The target is a bacterial HAD family phosphatase.

Target sequence: MPVPAPRKPAQGSHPGRRAHEGIRKELIRAVVFDFDGVIANSEPLHFRGFRDILSELGLTLTEAEYYAAYLGYDDAGAFEAMLTDRGREVSADTIGELVQRKATRLSSIRPDDDLLFPGARAAIERLGAVYPLAIASGALRAEILGVLATEGLSSHFAAIVAAEDVATGKPAPDPYLRAVERLSLATGSSLPTFACVAVEDSRWGLQSARTAGLRTVGVTHTYGPESLTDADAVIVHLDLLTPDLLSSL

Starting binder sequence: MTKEEMILKAMEELKKYIELSPEEEREFEKNLRLIYKLSEGEEEEFQKLLKIAKKRFIERIKKKRKQ

Folding the sequences together gives this model.
Amino acid sequence: MPVPAPRKPAQGSHPGRRAHEGIRKELIRAVVFDFDGVIANSEPLHFRGFRDILSELGLTLTEAEYYAAYLGYDDAGAFEAMLTDRGREVSADTIGELVQRKATRLSSIRPDDDLLFPGARAAIERLGAVYPLAIASGALRAEILGVLATEGLSSHFAAIVAAEDVATGKPAPDPYLRAVERLSLATGSSLPTFACVAVEDSRWGLQSARTAGLRTVGVTHTYGPESLTDADAVIVHLDLLTPDLLSSL
Amino acid sequence: MTKEEMILKAMEELKKYIELSPEEEREFEKNLRLIYKLSEGEEEEFQKLLKIAKKRFIERIKKKRKQ
Repeated sequence: MPVPAPRKPAQGSHPGRRAHEGIRKELIRAVVFDFDGVIANSEPLHFRGFRDILSELGLTLTEAEYYAAYLGYDDAGAFEAMLTDRGREVSADTIGELVQRKATRLSSIRPDDDLLFPGARAAIERLGAVYPLAIASGALRAEILGVLATEGLSSHFAAIVAAEDVATGKPAPDPYLRAVERLSLATGSSLPTFACVAVEDSRWGLQSARTAGLRTVGVTHTYGPESLTDADAVIVHLDLLTPDLLSSL
Repeated sequence: MTKEEMILKAMEELKKYIELSPEEEREFEKNLRLIYKLSEGEEEEFQKLLKIAKKRFIERIKKKRKQ
């Protein structure tokens, strides 16, 4: 009677740099991007909106003035502060009308490279050629889709998780768990969370991804490396976000 | 001074005047990094913008806390 041939073992992943106590690390199989602070560079867009509206009122706003004096407000608060500084009327009706006018103008702003962080387009195109991509964001769906459409990047993402898609946002794990779920459906493959990598700019975002079980890359767009020490890797520019980097996680 | 040293020093100087929540610290650090980028690494320009940013940040926080 012939003896059955030994079963070939399944092709396993090579132990990674972070193998602890003999635990085997799976290769990265998908990438989940944060949106604001990673892909989208929203402050220049808001500055242009405020500048243009103030210009319609015969008022000047410089970039230095905007970043030094008017960050950290919502739109209404920013207009109130800007008009107060210029000795102008700050009634609730005036502020509300200016907020609405800015929102309308921003919906028609033409695309340029200032909407994206440097290297974001190249990173999305480079990684999208190798991995399924998703977004996990606290931003509204319409805002995410608007920027992606304007920049011609919509087709690169298999899944988008926006503020509306979860009951609890970052630092809760929910956005990243939902993104992995949607990536699994889109690819027809069950993705374990640690086969996915999150790209984040903030401690709260890193905490969200880590709690969900993803590996993490921090990018120093918003905060310094001291705020990103929980990431599995920290990079200073998205040009460094490569398949080779992801292989080393 | 390096970028990170300038930002850390500015944060520590603000914290001498006002107690900040962790979220308020992160908000101000974000502001510092934006004005550092605008200053193109020039310390004198950064300090000019920092003086404005500290004043406005303190005013905003105090207004918020009175609501």

Every structure and outcome here comes from a model's prediction, not from an experiment.

## Design 1: N31Q

N31 sits in helix 2 of the starting binder, which cannot be placed reliably on the target. Could N31Q cost the binder some of its predicted grip?

Result: No, the modelled grip tightens greatly. Q31 hydrogen-bonds to the backbone of target Y67 and A68 and rests against target L71. Glutamine's extra methylene probably brings the amide within reach of that backbone. This design becomes the incumbent, the best so far and the base for further substitutions.

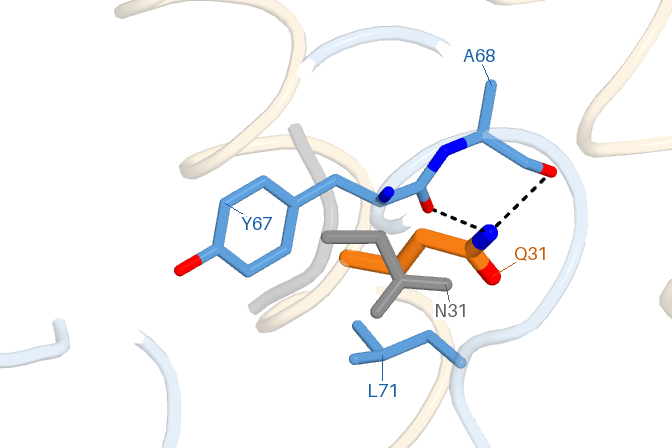
N31Q beside target Y67, A68 and L71, with the old side chain gray, the new one orange and target residues blue. Throughout, dashed lines are the polar contacts of just the one model drawn; the text goes by what most predictions agree on, which may be fewer bonds.

## Design 2: R26M

Binder R26, in helix 2, lies against target W204 and Y223. What verdict describes the predicted binding consequence of R26M?

Result: Improvement. M26 keeps both aromatic contacts, adds packing against target R203 and makes a backbone hydrogen bond to Y223. A flexible, uncharged side chain plausibly suits these rings while avoiding repulsion from R203. R26M joins N31Q in the incumbent.

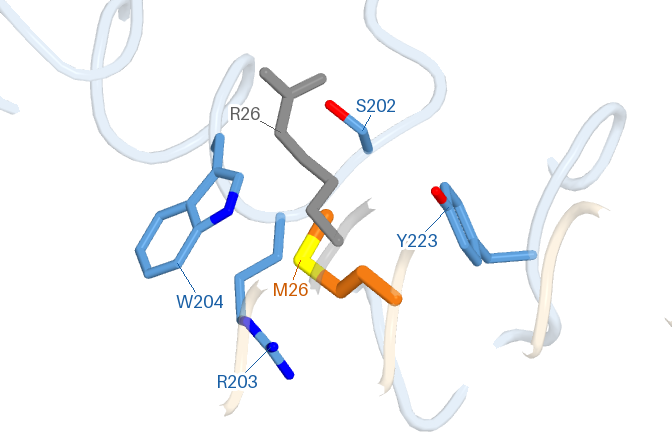
R26M with target S202, R203, W204 and Y223.

## Design 3: E29S

Binder E29, in helix 2, leans on target Y223. Is E29S expected to enhance or reduce affinity?

Result: Expected to reduce it, so E29 stays. S29 still touches Y223, while binder K30 gains packing against target E43 and binder R56 a hydrogen bond to target Y73. These gains do not explain the decline; serine's weaker preference for helices may contribute.

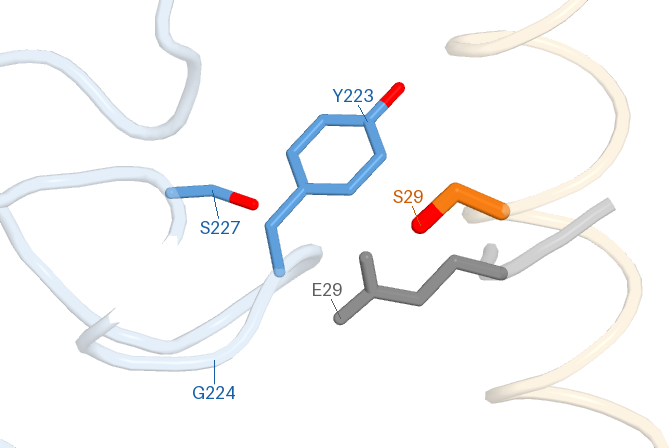
E29S near target Y223, G224 and S227.

## Design 4: E4D

Binder E4, in helix 1, lies near another negative charge, target E226. How does E4D affect the computed thermodynamic favourability of binding?

Result: It is essentially unaffected. D4 is shorter but still places a negative charge near E226, so any repulsion presumably persists. The incumbent keeps E4.

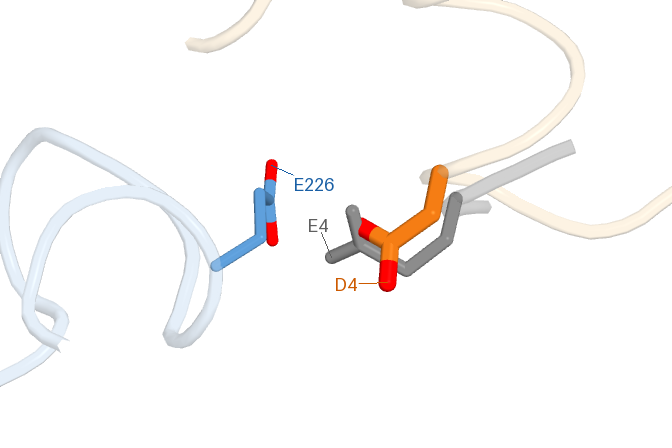
E4D beside target E226.

## Design 5: K30L

Binder K30, in helix 2, forms a salt bridge with target E43 and touches target T222 and Y223. Could K30L loosen the modelled hold on the target?

Result: Yes, the predicted hold loosens sharply. L30 retains only the Y223 contact. Leucine cannot pair with E43, and losing that charge pair is the likely cost. K30 is retained.

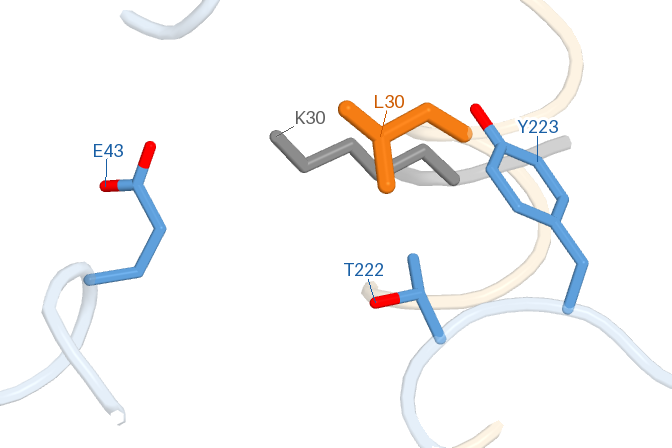
K30L with target E43, T222 and Y223.

## Design 6: A53T

Binder A53, in helix 3, just grazes target A68. What does A53T mean for predicted binding?

Result: Decline. T53 hydrogen-bonds to the backbone of A68, but binder Q31 loses its bonds to the backbone of target Y67 and A68. The larger, branched side chain seems to disturb a more valuable interaction than it supplies. A53 stays.

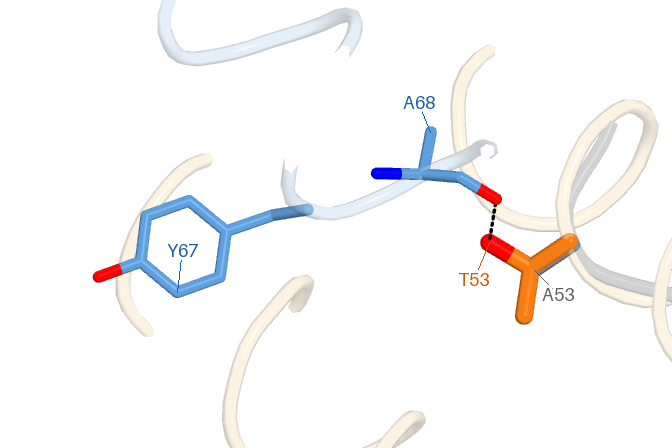
A53T next to target Y67 and A68.

## Design 7: R56W

Binder R56, in helix 3, rests on target A69 and forms a salt bridge with target D85. Should R56W be expected to raise or lower affinity?

Result: Expected to lower it greatly. The model no longer settles on a reliable placement for the binder. Tryptophan removes the charge that pairs with D85, and its rigid bulk may also fit poorly. The incumbent stands.

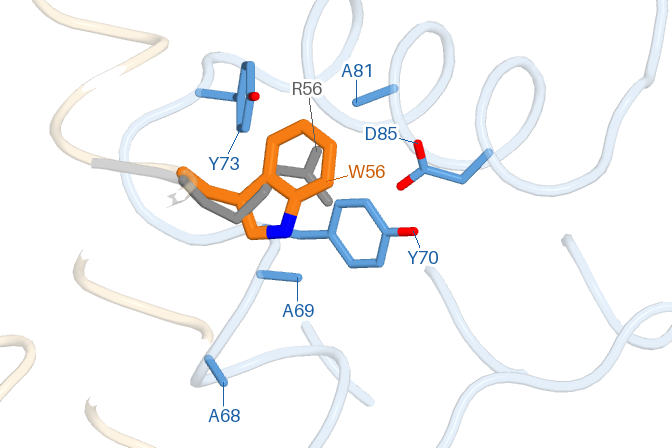
R56W overlaid on the incumbent's pose, near target A69, Y73 and D85.

## Design 8: K30G

This substitution removes the binder side chain that pairs with target E43 and lies along target T222 and Y223. What does K30G do to the modelled favourability of binding?

Result: It goes down steeply, and the predicted pose becomes uncertain. Like leucine, glycine cannot form the salt bridge; it also offers little packing surface and may destabilise helix 2. K30 remains.

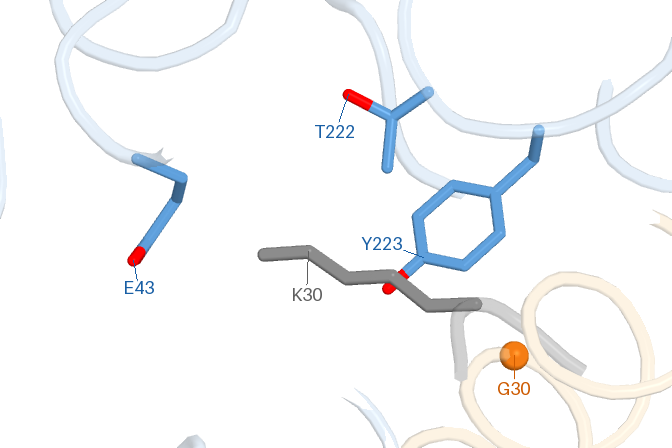
K30G beside target E43, T222 and Y223.

## Design 9: R56K

Lysine replaces the binder arginine that contacts target A69 and D85. Could R56K cost some predicted grip?

Result: No, the modelled grip stays about as before. K56 preserves both the A69 packing and the D85 salt bridge, although binder L49 loses contact with target A68. A positive charge on a long, flexible chain appears to be what matters. With no clear gain, the incumbent keeps R56.

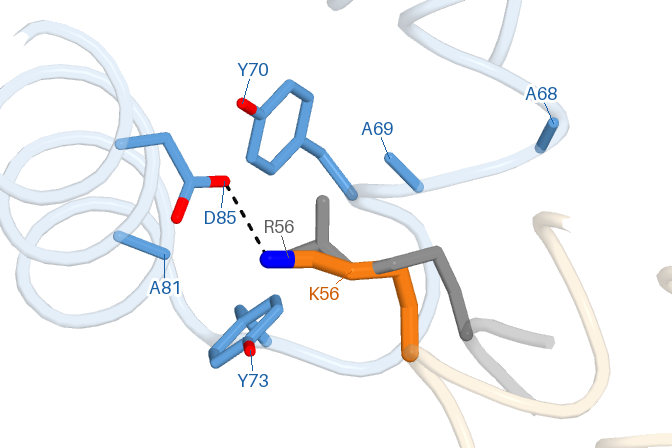
R56K with target A68, A69 and D85.

## Design 10: R33A

Binder R33, in helix 2, lies against target Y223. Which verdict sums up the predicted effect of R33A on binding?

Result: Decline. A33 still touches Y223, but binder M26 loses its packing against target R203 and Y223 and its backbone hydrogen bond. New contacts, from binder K3 to target T222 and from binder E4 to target E226 and S227, apparently fail to compensate. R33 may help seat this part of the helix, and it stays.

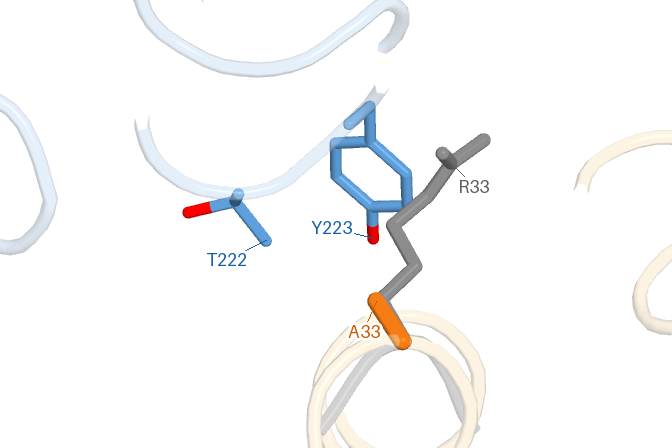
R33A near target T222 and Y223, with the incumbent overlaid on the new pose.

## Design 11: R56H

Histidine takes the place of binder R56, the partner of target A69 and D85. Is R56H expected to be affinity-enhancing or affinity-reducing?

Result: Expected to be reducing. H56 keeps the A69 contact but not the salt bridge, probably because histidine is shorter and mostly neutral. Binder I35 gains contact with target A68 as binder L49 loses it, and binder E29 gains a hydrogen bond to target S227. The substitution is dropped.

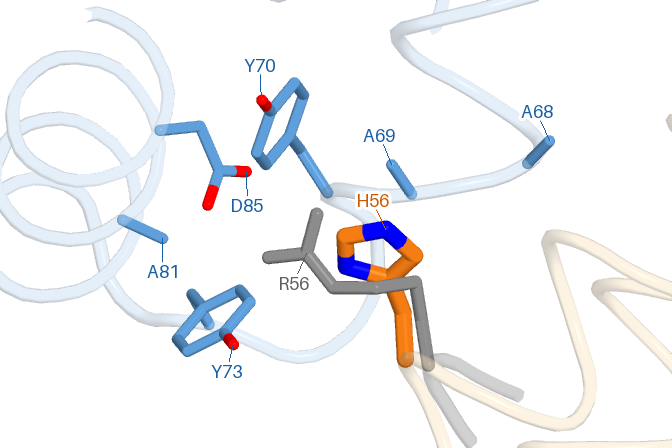
R56H among target A68, A69 and D85.

## Design 12: M26Y

Binder M26 nestles against target R203, W204 and Y223, with a backbone hydrogen bond to Y223. How does the computed favourability of binding respond to M26Y?

Result: It goes down. Y26 touches the same residues, but the hydrogen bond disappears. A rigid ring may prevent the close approach that methionine allows. M26 is kept.

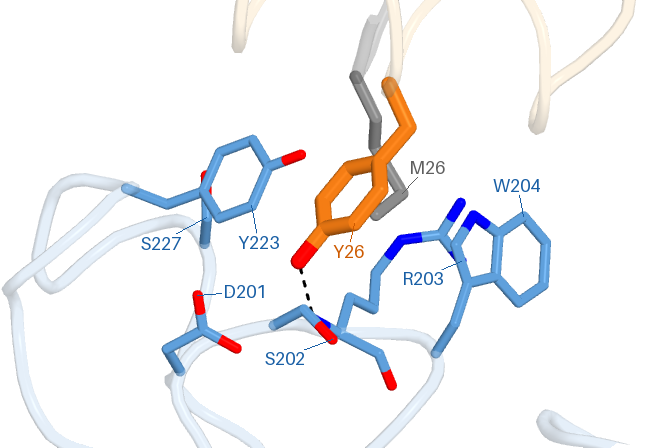
M26Y with target R203, W204 and Y223.

## Design 13: A53G

Binder A53 makes only glancing contact with target A68. Could removing its methyl group through A53G weaken the predicted grip?

Result: Yes, the modelled grip loosens greatly. G53 still grazes A68, while binder I35 loses contact with target Y67 and binder E29 gains a hydrogen bond to target S227. These shifts hardly explain so large a loss; glycine may destabilise helix 3 or its packing within the binder. The incumbent is unchanged.

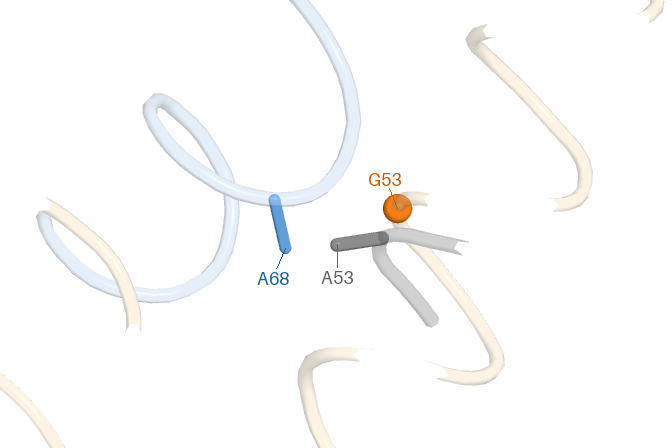
A53G beside target A68.

## Design 14: R56I

A branched hydrophobic residue replaces binder R56, which touches target A69 and pairs with target D85. What word best captures the predicted binding consequence of R56I?

Result: Decline, and a large one. No dependable pose emerges. Isoleucine cannot pair with D85, which fits the inference that this position needs both reach and positive charge. R56 stays.

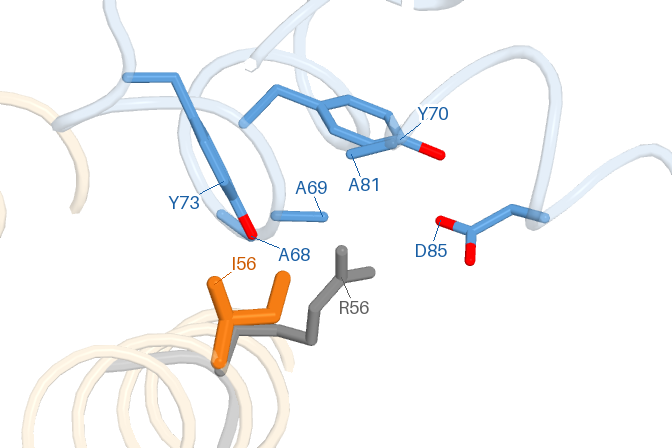
R56I overlaid on the incumbent's pose, near target A69, Y73 and D85.

## Design 15: L38V

Binder L38, in helix 2, sits against target E63 and A64. Is L38V expected to strengthen or weaken affinity?

Result: Expected to strengthen it. V38 keeps both contacts and adds target Y67. Elsewhere, binder P22, K30 and I35 gain packing against target W204, E43 and A68, respectively. The smaller side chain may let helix 2 settle more snugly along its length. L38V enters the incumbent.

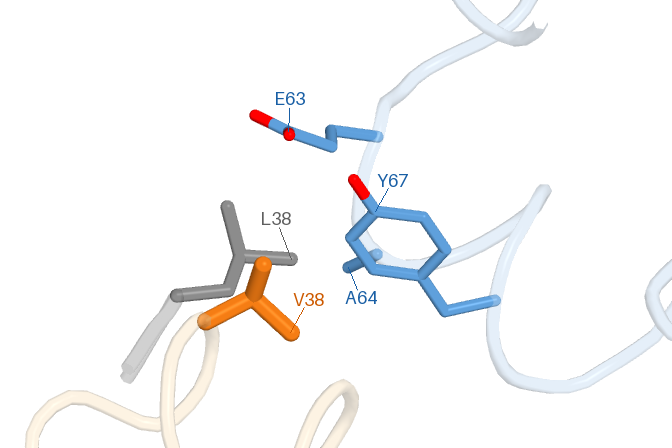
L38V with target E63, A64 and Y67.

## Design 16: E4Q

Binder E4 still lies near the negatively charged target E226. How is the predicted thermodynamic favourability of binding affected by E4Q?

Result: It is about the same. Q4 replaces the like-charge pairing with a hydrogen bond to E226, yet this attractive chemistry brings no clear benefit. Together with E4D, that suggests position 4 contributes little. E4 remains.

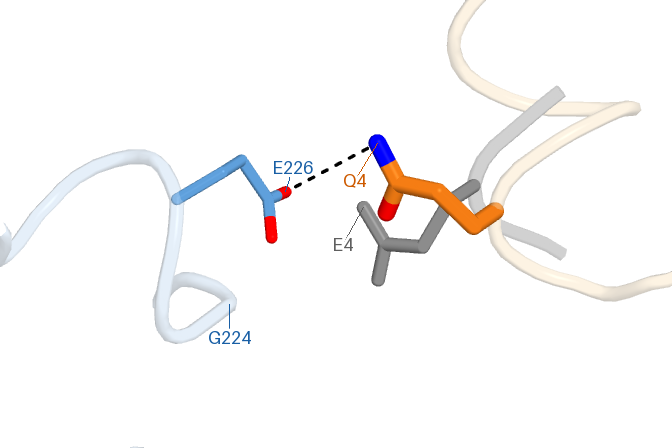
E4Q near target G224 and E226.

## Design 17: R33A

In the incumbent carrying V38, binder R33 touches target Y223 and also forms a salt bridge with target E226. Could R33A cost this binder some modelled grip?

Result: Yes, the predicted grip loosens. A33 retains the Y223 contact but not the bridge. Binder M26 loses its packing and hydrogen bond to Y223, and binder P22 parts from target W204. Binder K3 and E4 gain hydrogen bonds to the backbone of target T222 and G224, respectively. Again arginine seems to support the neighbouring contacts, and R33 is retained.

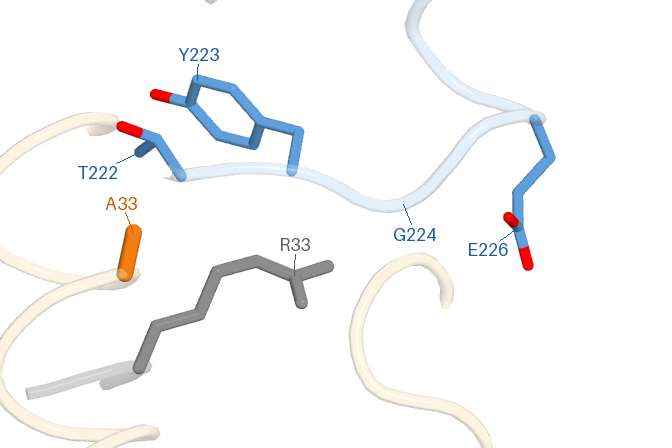
R33A with target T222, Y223, G224 and E226.

## Design 18: E29S

Binder E29 rests on target Y223 and now also lies near the like charge of target E226. What is the predicted binding consequence of E29S here?

Result: Decline. S29 keeps the Y223 contact and removes the like-charge pairing, so the contacts leave the loss unexplained. As before, serine may support the helix less well. E29 stays.

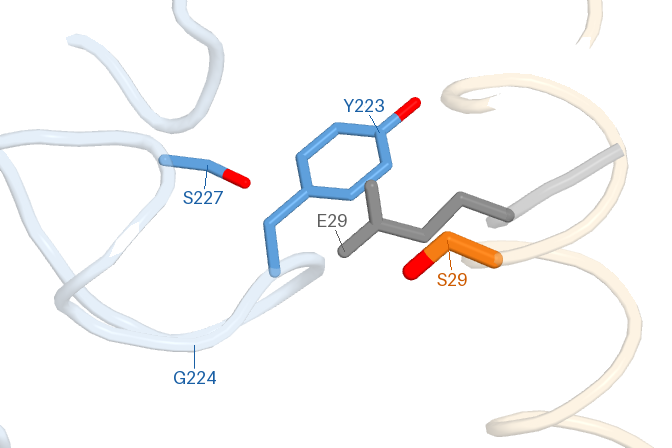
E29S beside target Y223, G224 and S227.

## What this target wants

The best overall is design 15, N31Q/R26M/L38V, which has a confidently modelled interface and is predicted to bind far better than the start.

Final binder sequence: MTKEEMILKAMEELKKYIELSPEEEMEFEKQLRLIYKVSEGEEEEFQKLLKIAKKRFIERIKKKRKQ

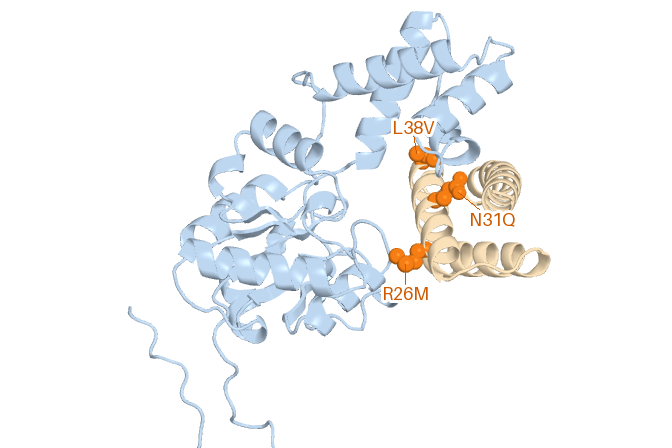
The final complex, with the target pale blue, the binder pale orange and the side chains that differ from the start as orange spheres.

The predictions favour an interface carried by binder helices 2 and 3. The largest gain comes from glutamine at 31, which reaches the backbone of target Y67 and A68. They also favour flexible methionine at 26 against target W204 and Y223, compact valine at 38 and alanine at 53. Binder P22, L34, I35, L49, I52 and R60 make further contacts, but their preferences are untested.

Long, positive side chains are favoured opposite the target's acidic residues: lysine at binder position 30 for E43, arginine at 33 for E226, and arginine or lysine at 56 for D85. Binder position 4 tolerates glutamate, aspartate or glutamine.

The predictions argue against removing those positive charges, and against tyrosine at 26, serine at 29, and threonine or glycine at 53.